# Tuning a nanobody against a phage head closure protein

The binder covers a surface made mostly of beta strands and edged by loops, where hydrophobic side chains lie among polar and charged ones. This surface belongs to a phage head closure protein from Bacillota, and the sequence used here may be just one domain of it.

Target: MIQNLKHESYNDGILKYGNIKSKYTEGRRKIGEEFIPKGQLFYTEMSSRDTDILQASSMGYVIDLKLKVPYRPNISSKDKVQINDNIYDIKKFDSAKKKEIYLYLQKVGV

Starting nanobody: QVQLQESGGGLVQAGGSLRLSCAASGSVFSGNQVGWYRQAPGKQREFVAISDDDLIQYAGSVKGRFTISRDNAKNTVYLQMNSLEPEDTAVYYCNVLYDGKFYWGQGTQVTVSA

The two are predicted to dock like this:
Amino acid sequence: MIQNLKHESYNDGILKYGNIKSKYTEGRRKIGEEFIPKGQLFYTEMSSRDTDILQASSMGYVIDLKLKVPYRPNISSKDKVQINDNIYDIKKFDSAKKKEIYLYLQKVGV
Amino acid sequence: QVQLQESGGGLVQAGGSLRLSCAASGSVFSGNQVGWYRQAPGKQREFVAISDDDLIQYAGSVKGRFTISRDNAKNTVYLQMNSLEPEDTAVYYCNVLYDGKFYWGQGTQVTVSA
Repeated sequence: MIQNLKHESYNDGILKYGNIKSKYTEGRRKIGEEFIPKGQLFYTEMSSRDTDILQASSMGYVIDLKLKVPYRPNISSKDKVQINDNIYDIKKFDSAKKKEIYLYLQKVGV
Repeated sequence: QVQLQESGGGLVQAGGSLRLSCAASGSVFSGNQVGWYRQAPGKQREFVAISDDDLIQYAGSVKGRFTISRDNAKNTVYLQMNSLEPEDTAVYYCNVLYDGKFYWGQGTQVTVSA
């Protein structure tokens, strides 16, 4: 029987989704950024398939994480995703059937 | 500004039930995501339940035993905990995402004896 349900729930964790806002001090431009959350979601980590890797390669990005989350109307492919201290871009957003969303994430370099 | 206070914790025997409450200083839960977390001694804080308008998620270890609910008129969120086991022993925290920021309560201790 199954089996990895508890493992997926525990091991998969929580993400925050939202926007990045630049931070400045005293009118001088500071290269600081602040993540402004719109929400958080429990996720299941998914394995990338060959077709996912092919598509990512043809579009010029790498899949660092593929995640499954519940559908939310306020999540957008333009949002950033934060997990722990890492920020990710959403490179592909698949929300067919408005039940679940598959997020294809690439870690932001800096 | 936003203040959260958990209550309802205590000592209970295995198989028992407790209902935790998270009271807010103002009308902050309506339309906003709320959550329950817990931290056992010597362990990392772990997710228990998340609720917003029409979505509720539970950690696998508590699904079927715990129920999150809210009473927006009382500015209160609840965690009904049934079939408690010693492994549920922890300090339980609530939070809310309000105006782009997470606010946390101080926590309430739950101890489940064998």

Residues are numbered sequentially along each chain, without an antibody numbering scheme. All structures and binding effects are computed estimates, which only experiments could confirm.

Each variant is built on and compared with the baseline, the best design so far. Swapped residues always belong to the binder, and the residues they touch belong to the target.

## 1. Positions 52 and 100

Asparagine goes in place of both Asp52 and Gly100. In CDR2, Asp52 forms a salt bridge with the target's Arg72, while Gly100 in CDR3 only grazes Ile36 and Pro37.

Following these swaps, the complex is predicted to be far less stable. No reliable binding arrangement emerges. The lost charge or the lost flexibility of glycine could be responsible.

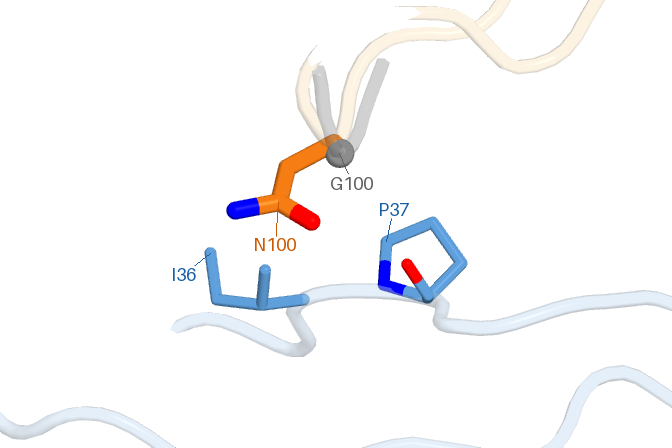
Asparagine in place of Gly100 near the target's Ile36 and Pro37, with the old side chain gray, the new one orange and target residues blue. These views use one predicted model apiece and draw its polar contacts as dashes; a bond that most other predictions lack is treated as absent in the text.

## 2. Position 97

This variant has arginine in place of Leu97, a CDR3 residue resting on the target's Pro37 and Lys38.

For predicted binding, the swap is very harmful, leaving the nanobody's placement uncertain. A long, positively charged side chain probably suits a nonpolar contact beside a lysine poorly.

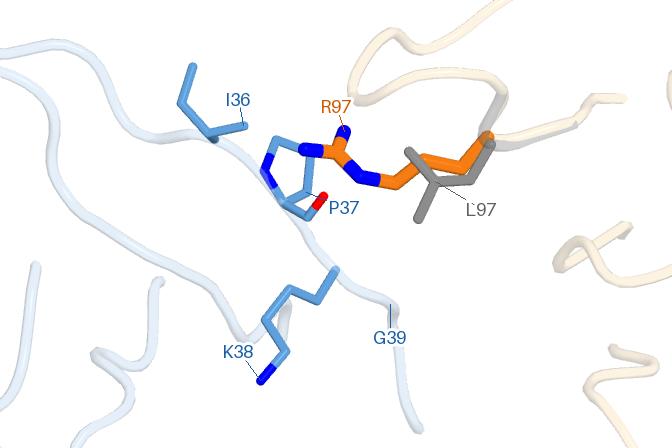
Arginine in place of Leu97, with the target's Ile36, Pro37, Lys38 and Gly39.

## 3. Position 52

Tryptophan in place of Asp52 puts a large ring where the salt bridge to the target's Arg72 was.

Predicted recognition of the target is about equal to the baseline's. The ring lies against Tyr17, Gly39, Arg72 and Asn74, and the binder's Asp53 picks up a salt bridge with Arg72. These gains plausibly offset the loss, but the swap is not kept.

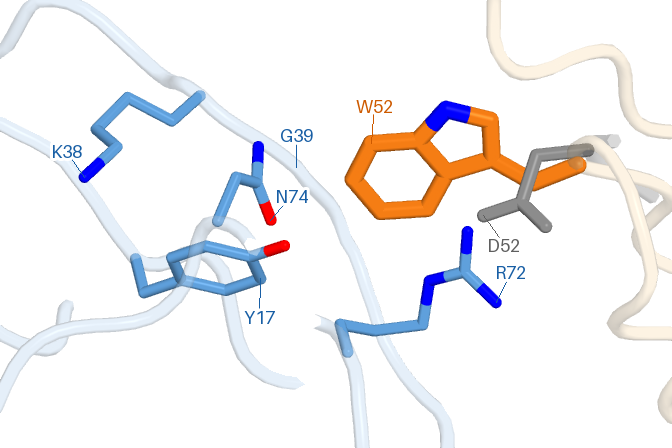
Tryptophan in place of Asp52, with the target's Tyr17, Lys38, Gly39, Arg72 and Asn74.

## 4. Position 31

Aspartate goes in place of Gly31, a CDR1 residue with no lasting target contact.

Against the baseline, this likely ties on binding. The nanobody shifts and its Asp52 gains a backbone hydrogen bond to the target's Arg72, but Asp31 itself finds no steady partner, which may explain the tie.

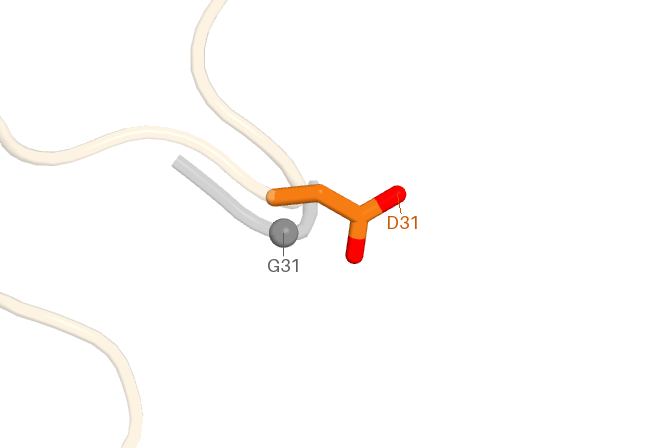
Aspartate in place of Gly31, with no target residue close enough to draw.

## 5. Position 50

Leucine goes in place of Ile50, which reaches from CDR2 to the target's Ile14 and Gln40.

The modelled complex is about equally stable after the swap. Leucine keeps the Gln40 contact and loses Ile14, suggesting that the latter matters little here.

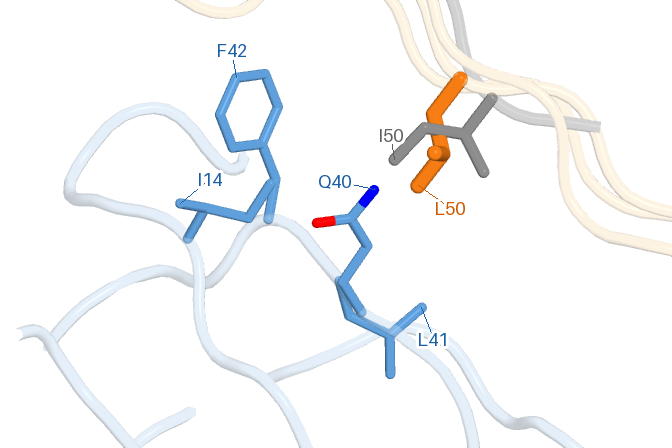
Leucine in place of Ile50, with the target's Ile14, Gln40, Leu41 and Phe42.

## 6. Positions 55 and 102

Here lysine stands in place of Leu55, and valine in place of Phe102. Leu55 in CDR2 leans on the target's Pro70 and Arg72, and Phe102 in CDR3 covers Lys16, Pro37 and Gln40.

The pair is predicted to be very harmful to binding, and no convincing complex forms. Lysine may repel Arg72, or valine may be too small to stand in for the ring.

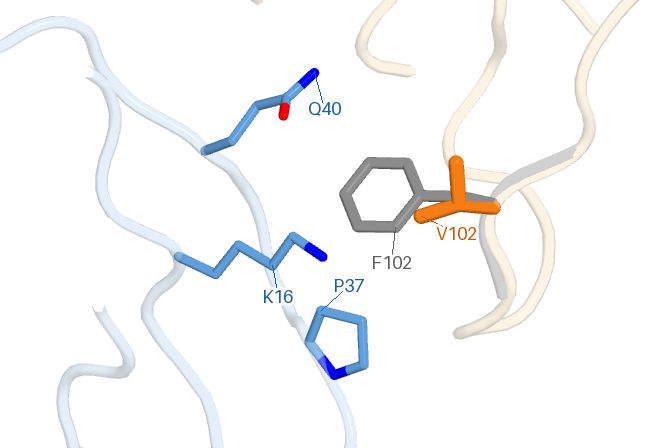
Valine in place of Phe102, with the target's Lys16, Pro37 and Gln40.

## 7. Positions 33, 52, 54 and 102

This variant has arginine in place of Gln33, glutamine in place of Asp52, glycine in place of Asp54 and leucine in place of Phe102. Gln33 in CDR1 hydrogen-bonds to the backbone of the target's Gln40, both aspartates pair with Arg72, and Phe102 covers the Pro37 patch.

Computed recognition is far poorer than in the baseline, with no dependable placement. Removing both acidic partners of Arg72 is one possible cause among several.

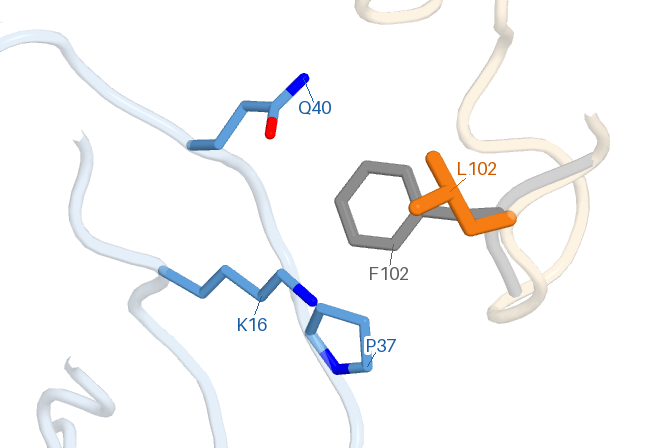
Leucine in place of Phe102, with the target's Lys16, Pro37 and Gln40.

## 8. Positions 59 and 100

Tryptophan goes in place of Ala59 in CDR2, and leucine in place of Gly100. The alanine has no steady contact, and the glycine just brushes the target's Ile36 and Pro37.

Against the baseline, the pair likely wins on binding. The nanobody shifts, with Trp59 spreading over Asn11, Asp12, Gly13 and Phe42, and Leu100 meeting Ile36. The binder's Ile50 also reaches the target's Leu41. Burying more surface probably helps, though each swap's share is unknown. Both enter the baseline.

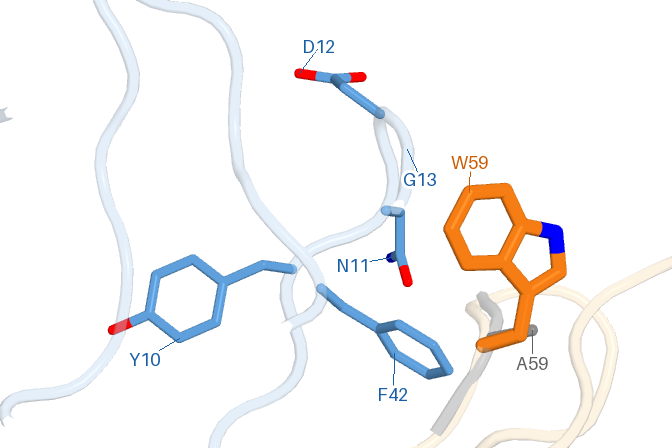
Tryptophan in place of Ala59, with the target's Tyr10, Asn11, Asp12, Gly13 and Phe42.

## 9. Position 57

Methionine goes in place of Gln57, a CDR2 residue that hydrogen-bonds to the backbone of the target's Phe42 and touches Phe42 and Pro70.

Following the swap, predicted stability is about the same. Methionine gives up the hydrogen bond but keeps the packing and adds Tyr10, while the binder's Asp52 gains a backbone hydrogen bond to Arg72. The trade appears even, and glutamine stays.

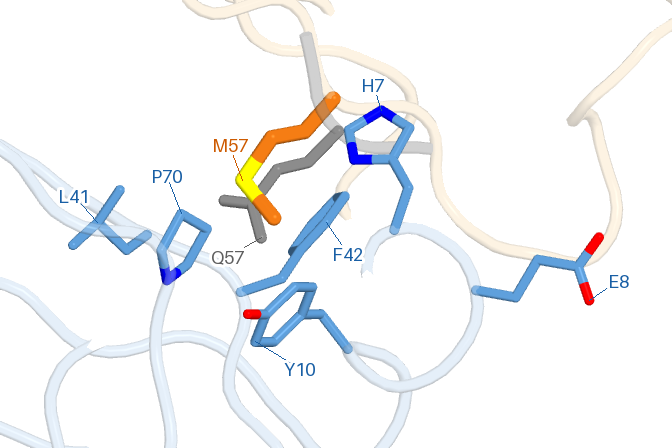
Methionine in place of Gln57, with the target's His7, Glu8, Tyr10, Leu41, Phe42 and Pro70.

## 10. Positions 54 and 57

Tryptophan goes in place of both Asp54, a partner of the target's Arg72, and Gln57, which bonds to the Phe42 backbone.

For modelled binding, this is very harmful, and the resulting arrangement is unreliable. Two bulky rings may crowd CDR2 while also costing it a salt bridge.

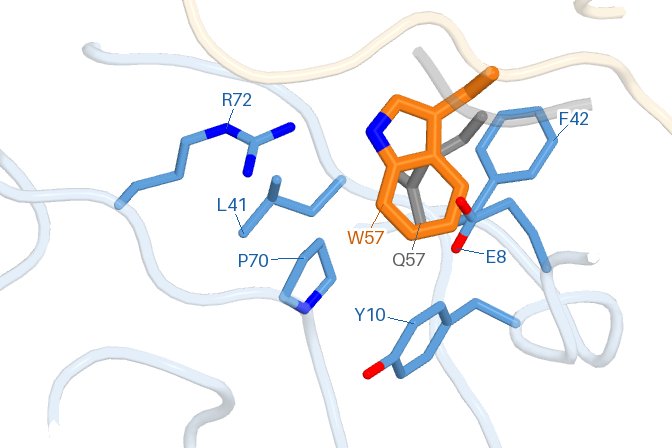
Tryptophan in place of Gln57, with the target's Glu8, Tyr10, Leu41, Phe42, Pro70 and Arg72.

## 11. Position 33

Threonine goes in place of Gln33, which lies against the target's Gln40 and hydrogen-bonds to its backbone.

Predicted recognition roughly matches the baseline's. Threonine still touches and hydrogen-bonds to Gln40, so a shorter polar side chain seems sufficient. The baseline is unchanged.

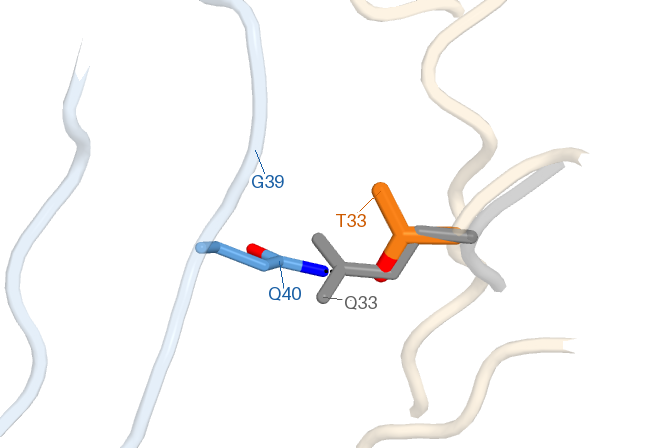
Threonine in place of Gln33, with the target's Gly39 and Gln40.

## 12. Positions 55, 56, 57 and 97

The swaps are threonine in place of Leu55, tyrosine in place of Ile56, leucine in place of Gln57 and valine in place of Leu97. In order, the old residues meet the target's Pro70 and Arg72, Lys6 (faintly), Phe42 and Pro70, and Pro37 through Gly39.

This variant likely loses heavily to the baseline on binding. It has no trustworthy placement, so contacts cannot identify the cause, although shortening both leucines could weaken packing.

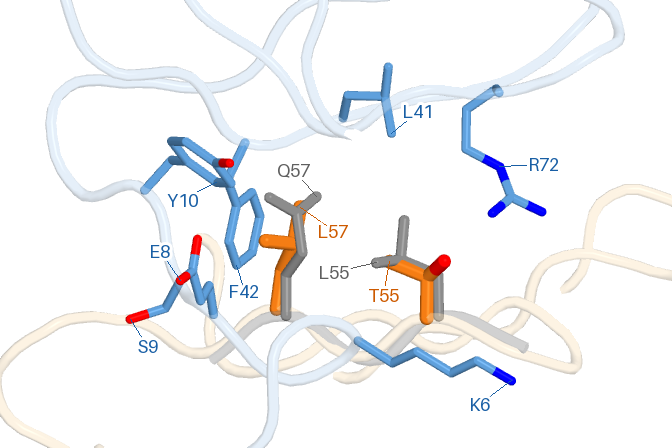
Leucine in place of Gln57 and threonine in place of Leu55, with target residues including Tyr10, Phe42 and Arg72.

## 13. Position 55

Glutamate goes in place of Leu55, which rests on the target's Pro70 and Arg72.

After this swap, the complex is predicted to be less stable. Glutamate touches Arg72 without forming a salt bridge and loses Pro70. The binder's Asp54 also loses its bridge to Arg72, and new packing by Ile50 and Asp52 does not compensate. Even beside an arginine, nonpolar contact seems more useful here than another acid.

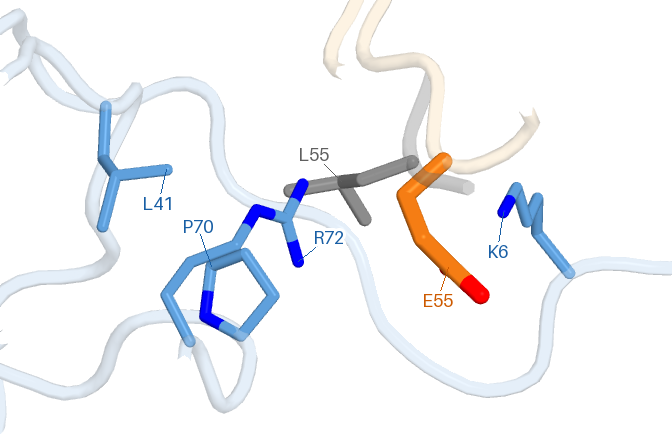
Glutamate in place of Leu55, with the target's Lys6, Leu41, Pro70 and Arg72.

## 14. Positions 50, 55, 100 and 102

This variant has phenylalanine in place of Ile50, aspartate in place of both Leu55 and Leu100, and leucine in place of Phe102. Ile50 now lies along the target's Gln40 through Phe42, the leucines touch Pro70, Arg72 and Ile36, and Phe102 covers the Pro37 patch.

The combination is computed to harm binding severely, yielding no credible complex. Charges at two nonpolar contacts may contribute, but no swap is isolated.

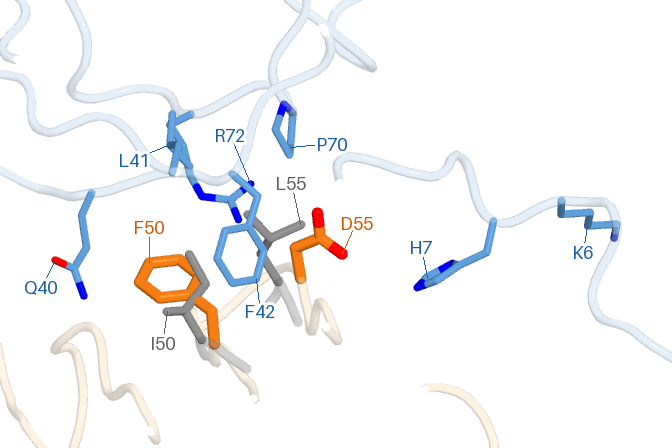
Aspartate in place of Leu55 and phenylalanine in place of Ile50, with target residues including Gln40, Phe42, Pro70 and Arg72.

## 15. Positions 50, 55, 58 and 97

Tyrosine goes in place of Ile50, proline in place of Leu55, phenylalanine in place of Tyr58 and isoleucine in place of Leu97. Tyr58 only skims the target's Ser9, Asn11 and Phe42, while the others pack around Leu41, Pro70 and Pro37, respectively.

Predicted recognition is far poorer than the baseline's, and the nanobody's position is unresolved. Proline might distort CDR2, or tyrosine might overfill position 50.

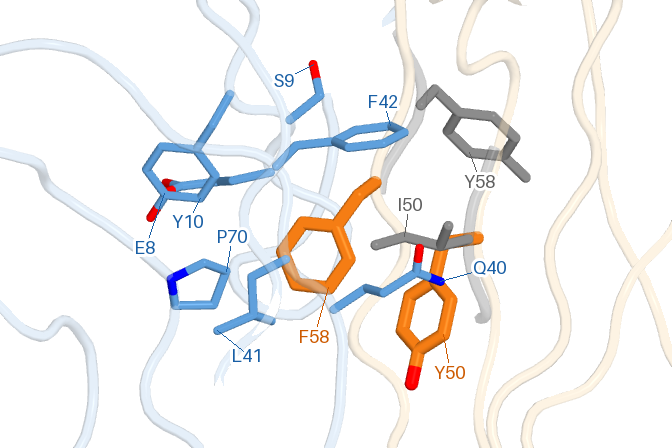
Tyrosine in place of Ile50 and phenylalanine in place of Tyr58, with target residues including Ser9, Gln40, Leu41 and Phe42.

## 16. Positions 33 and 50

Serine goes in place of Gln33, which bonds to the target's Gln40, and methionine in place of Ile50, which touches Gln40, Leu41 and Phe42.

Against the baseline, the pair likely ties on binding. Serine hydrogen-bonds to Gln40, methionine keeps isoleucine's partners, and the binder's Asp52 adds a backbone hydrogen bond to Arg72. Both positions appear to keep their roles, and neither swap is retained.

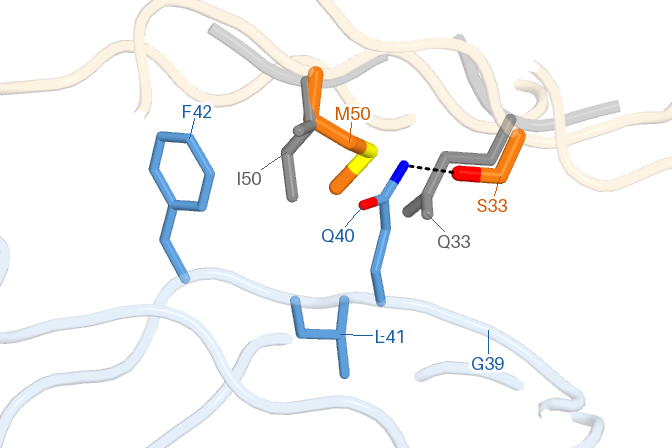
Methionine in place of Ile50 and serine in place of Gln33, with the target's Gly39 through Phe42.

## 17. Position 35

Threonine goes in place of Gly35, a CDR1 residue without a steady target contact.

Following the swap, the modelled complex is more stable. Threonine hydrogen-bonds to the target's Gln40, and the binder's Ile50 regains contact with Ile14. A small hydroxyl-bearing side chain probably fills unused space while giving the glutamine another partner. Thr35 joins the baseline.

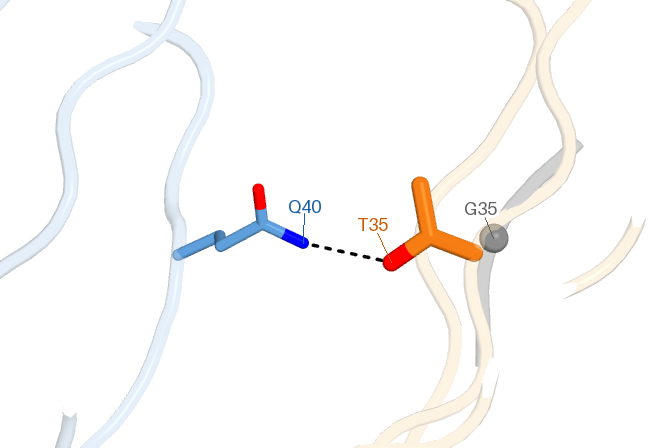
Threonine in place of Gly35, with the target's Gln40.

## 18. Positions 31, 33, 52 and 100

The swaps are aspartate in place of Gly31, asparagine in place of Gln33, tryptophan in place of Asp52 and glycine in place of Leu100. Gly31 has no steady partner, Gln33 bonds to the target's Gln40 backbone, Asp52 pairs with Arg72, and Leu100 touches Ile36.

For predicted binding, the set is beneficial. Trp52 nestles against Tyr17, Gly39, Leu41, Arg72 and Asn74, and Asn33 preserves the backbone bond. Asp31 stays unengaged, Gly100 makes only glancing contact, and Ile50 lets go of Ile14. The ring's broad packing may help, but it only tied when tried alone earlier, so credit stays with the set. All four swaps are carried forward.

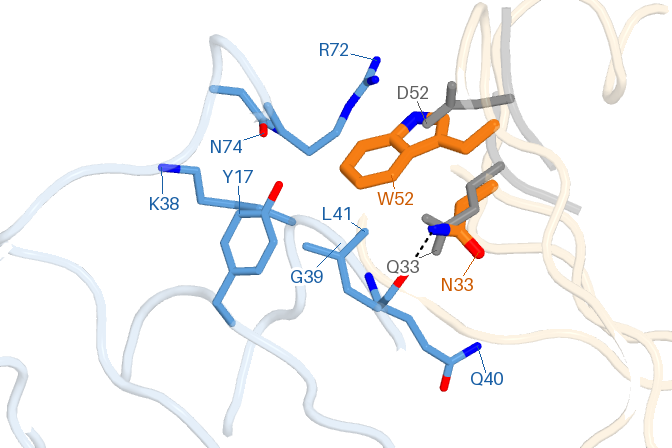
Tryptophan in place of Asp52 and asparagine in place of Gln33, with target residues including Tyr17, Gln40, Leu41, Arg72 and Asn74.

## 19. Positions 52 and 59

Aspartate goes in place of Trp52 and alanine in place of Trp59, restoring the starting residues. The first ring sits among the target's Tyr17, Arg72 and their neighbors, and the second covers Asn11 through Gly13 and Phe42.

Computed recognition is far poorer than in the baseline. Asp52 makes a salt bridge and a backbone hydrogen bond with Arg72, and the binder's Asn33 and Asn95 gain hydrogen bonds to Gln40. However, Ala59 scarcely reaches the target, and the binder's Leu97 loses Gly39. The polar gains apparently cannot replace the two rings together, so both stay.

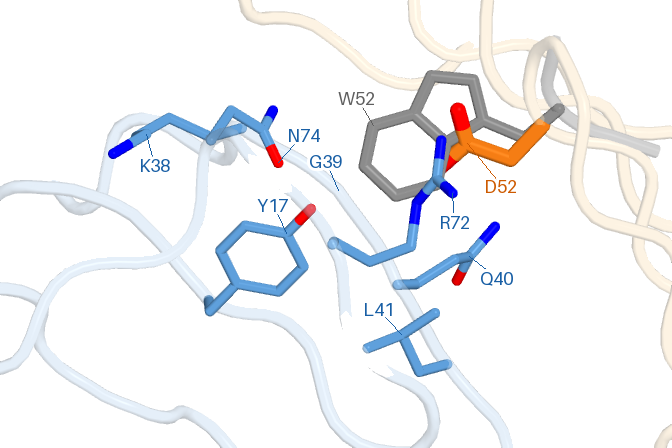
Aspartate in place of Trp52, with target residues including Tyr17, Gly39, Leu41, Arg72 and Asn74.

## What this target wants from a binder

The best design is variant 18, which differs from the start by Asp31, Asn33, Thr35, Trp52 and Trp59. It is predicted to bind far better than the starting nanobody, with moderate confidence in the modelled interface.

Final nanobody: QVQLQESGGGLVQAGGSLRLSCAASGSVFSDNNVTWYRQAPGKQREFVAISWDDLIQYWGSVKGRFTISRDNAKNTVYLQMNSLEPEDTAVYYCNVLYDGKFYWGQGTQVTVSA

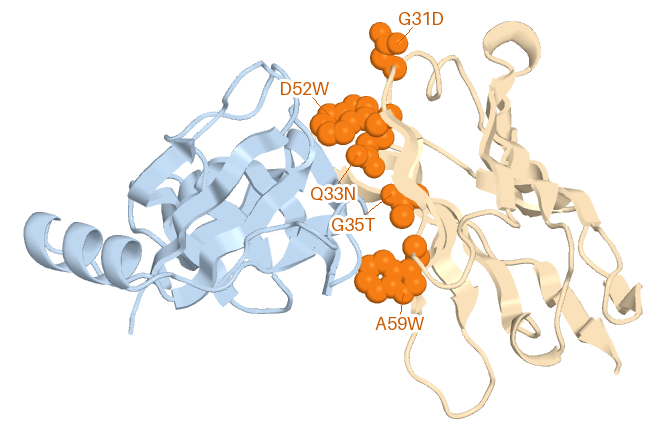
The final complex, with the target pale blue, the binder pale orange and the side chains that differ from the start as orange spheres.

The predictions favor polar partners around the target's Gln40: a neutral hydrogen-bonding residue at binder position 33, threonine at 35 and the framework's Tyr37. They also favor the tryptophan pair, with Trp52 between the target's Tyr17 and Arg72, and Trp59 over Gly13 and Phe42.

Near the target's Phe42, the binder's Phe47 and a medium-sized hydrophobic residue at 50 supply packing, while 57 accepts glutamine or methionine. The binder's Asp54 and Leu55 attend to the target's Arg72 and Pro70, and Leu97 and Phe102 cover Pro37. Asp54 and Phe102 were only changed in combinations, so their individual importance is less certain.

The predictions argue against glutamate at 55, arginine at 97 and removing both tryptophans. Every variant that changed Leu55, Leu97 or Phe102 fared worse, so the safest course is to preserve these nonpolar contacts and build around them.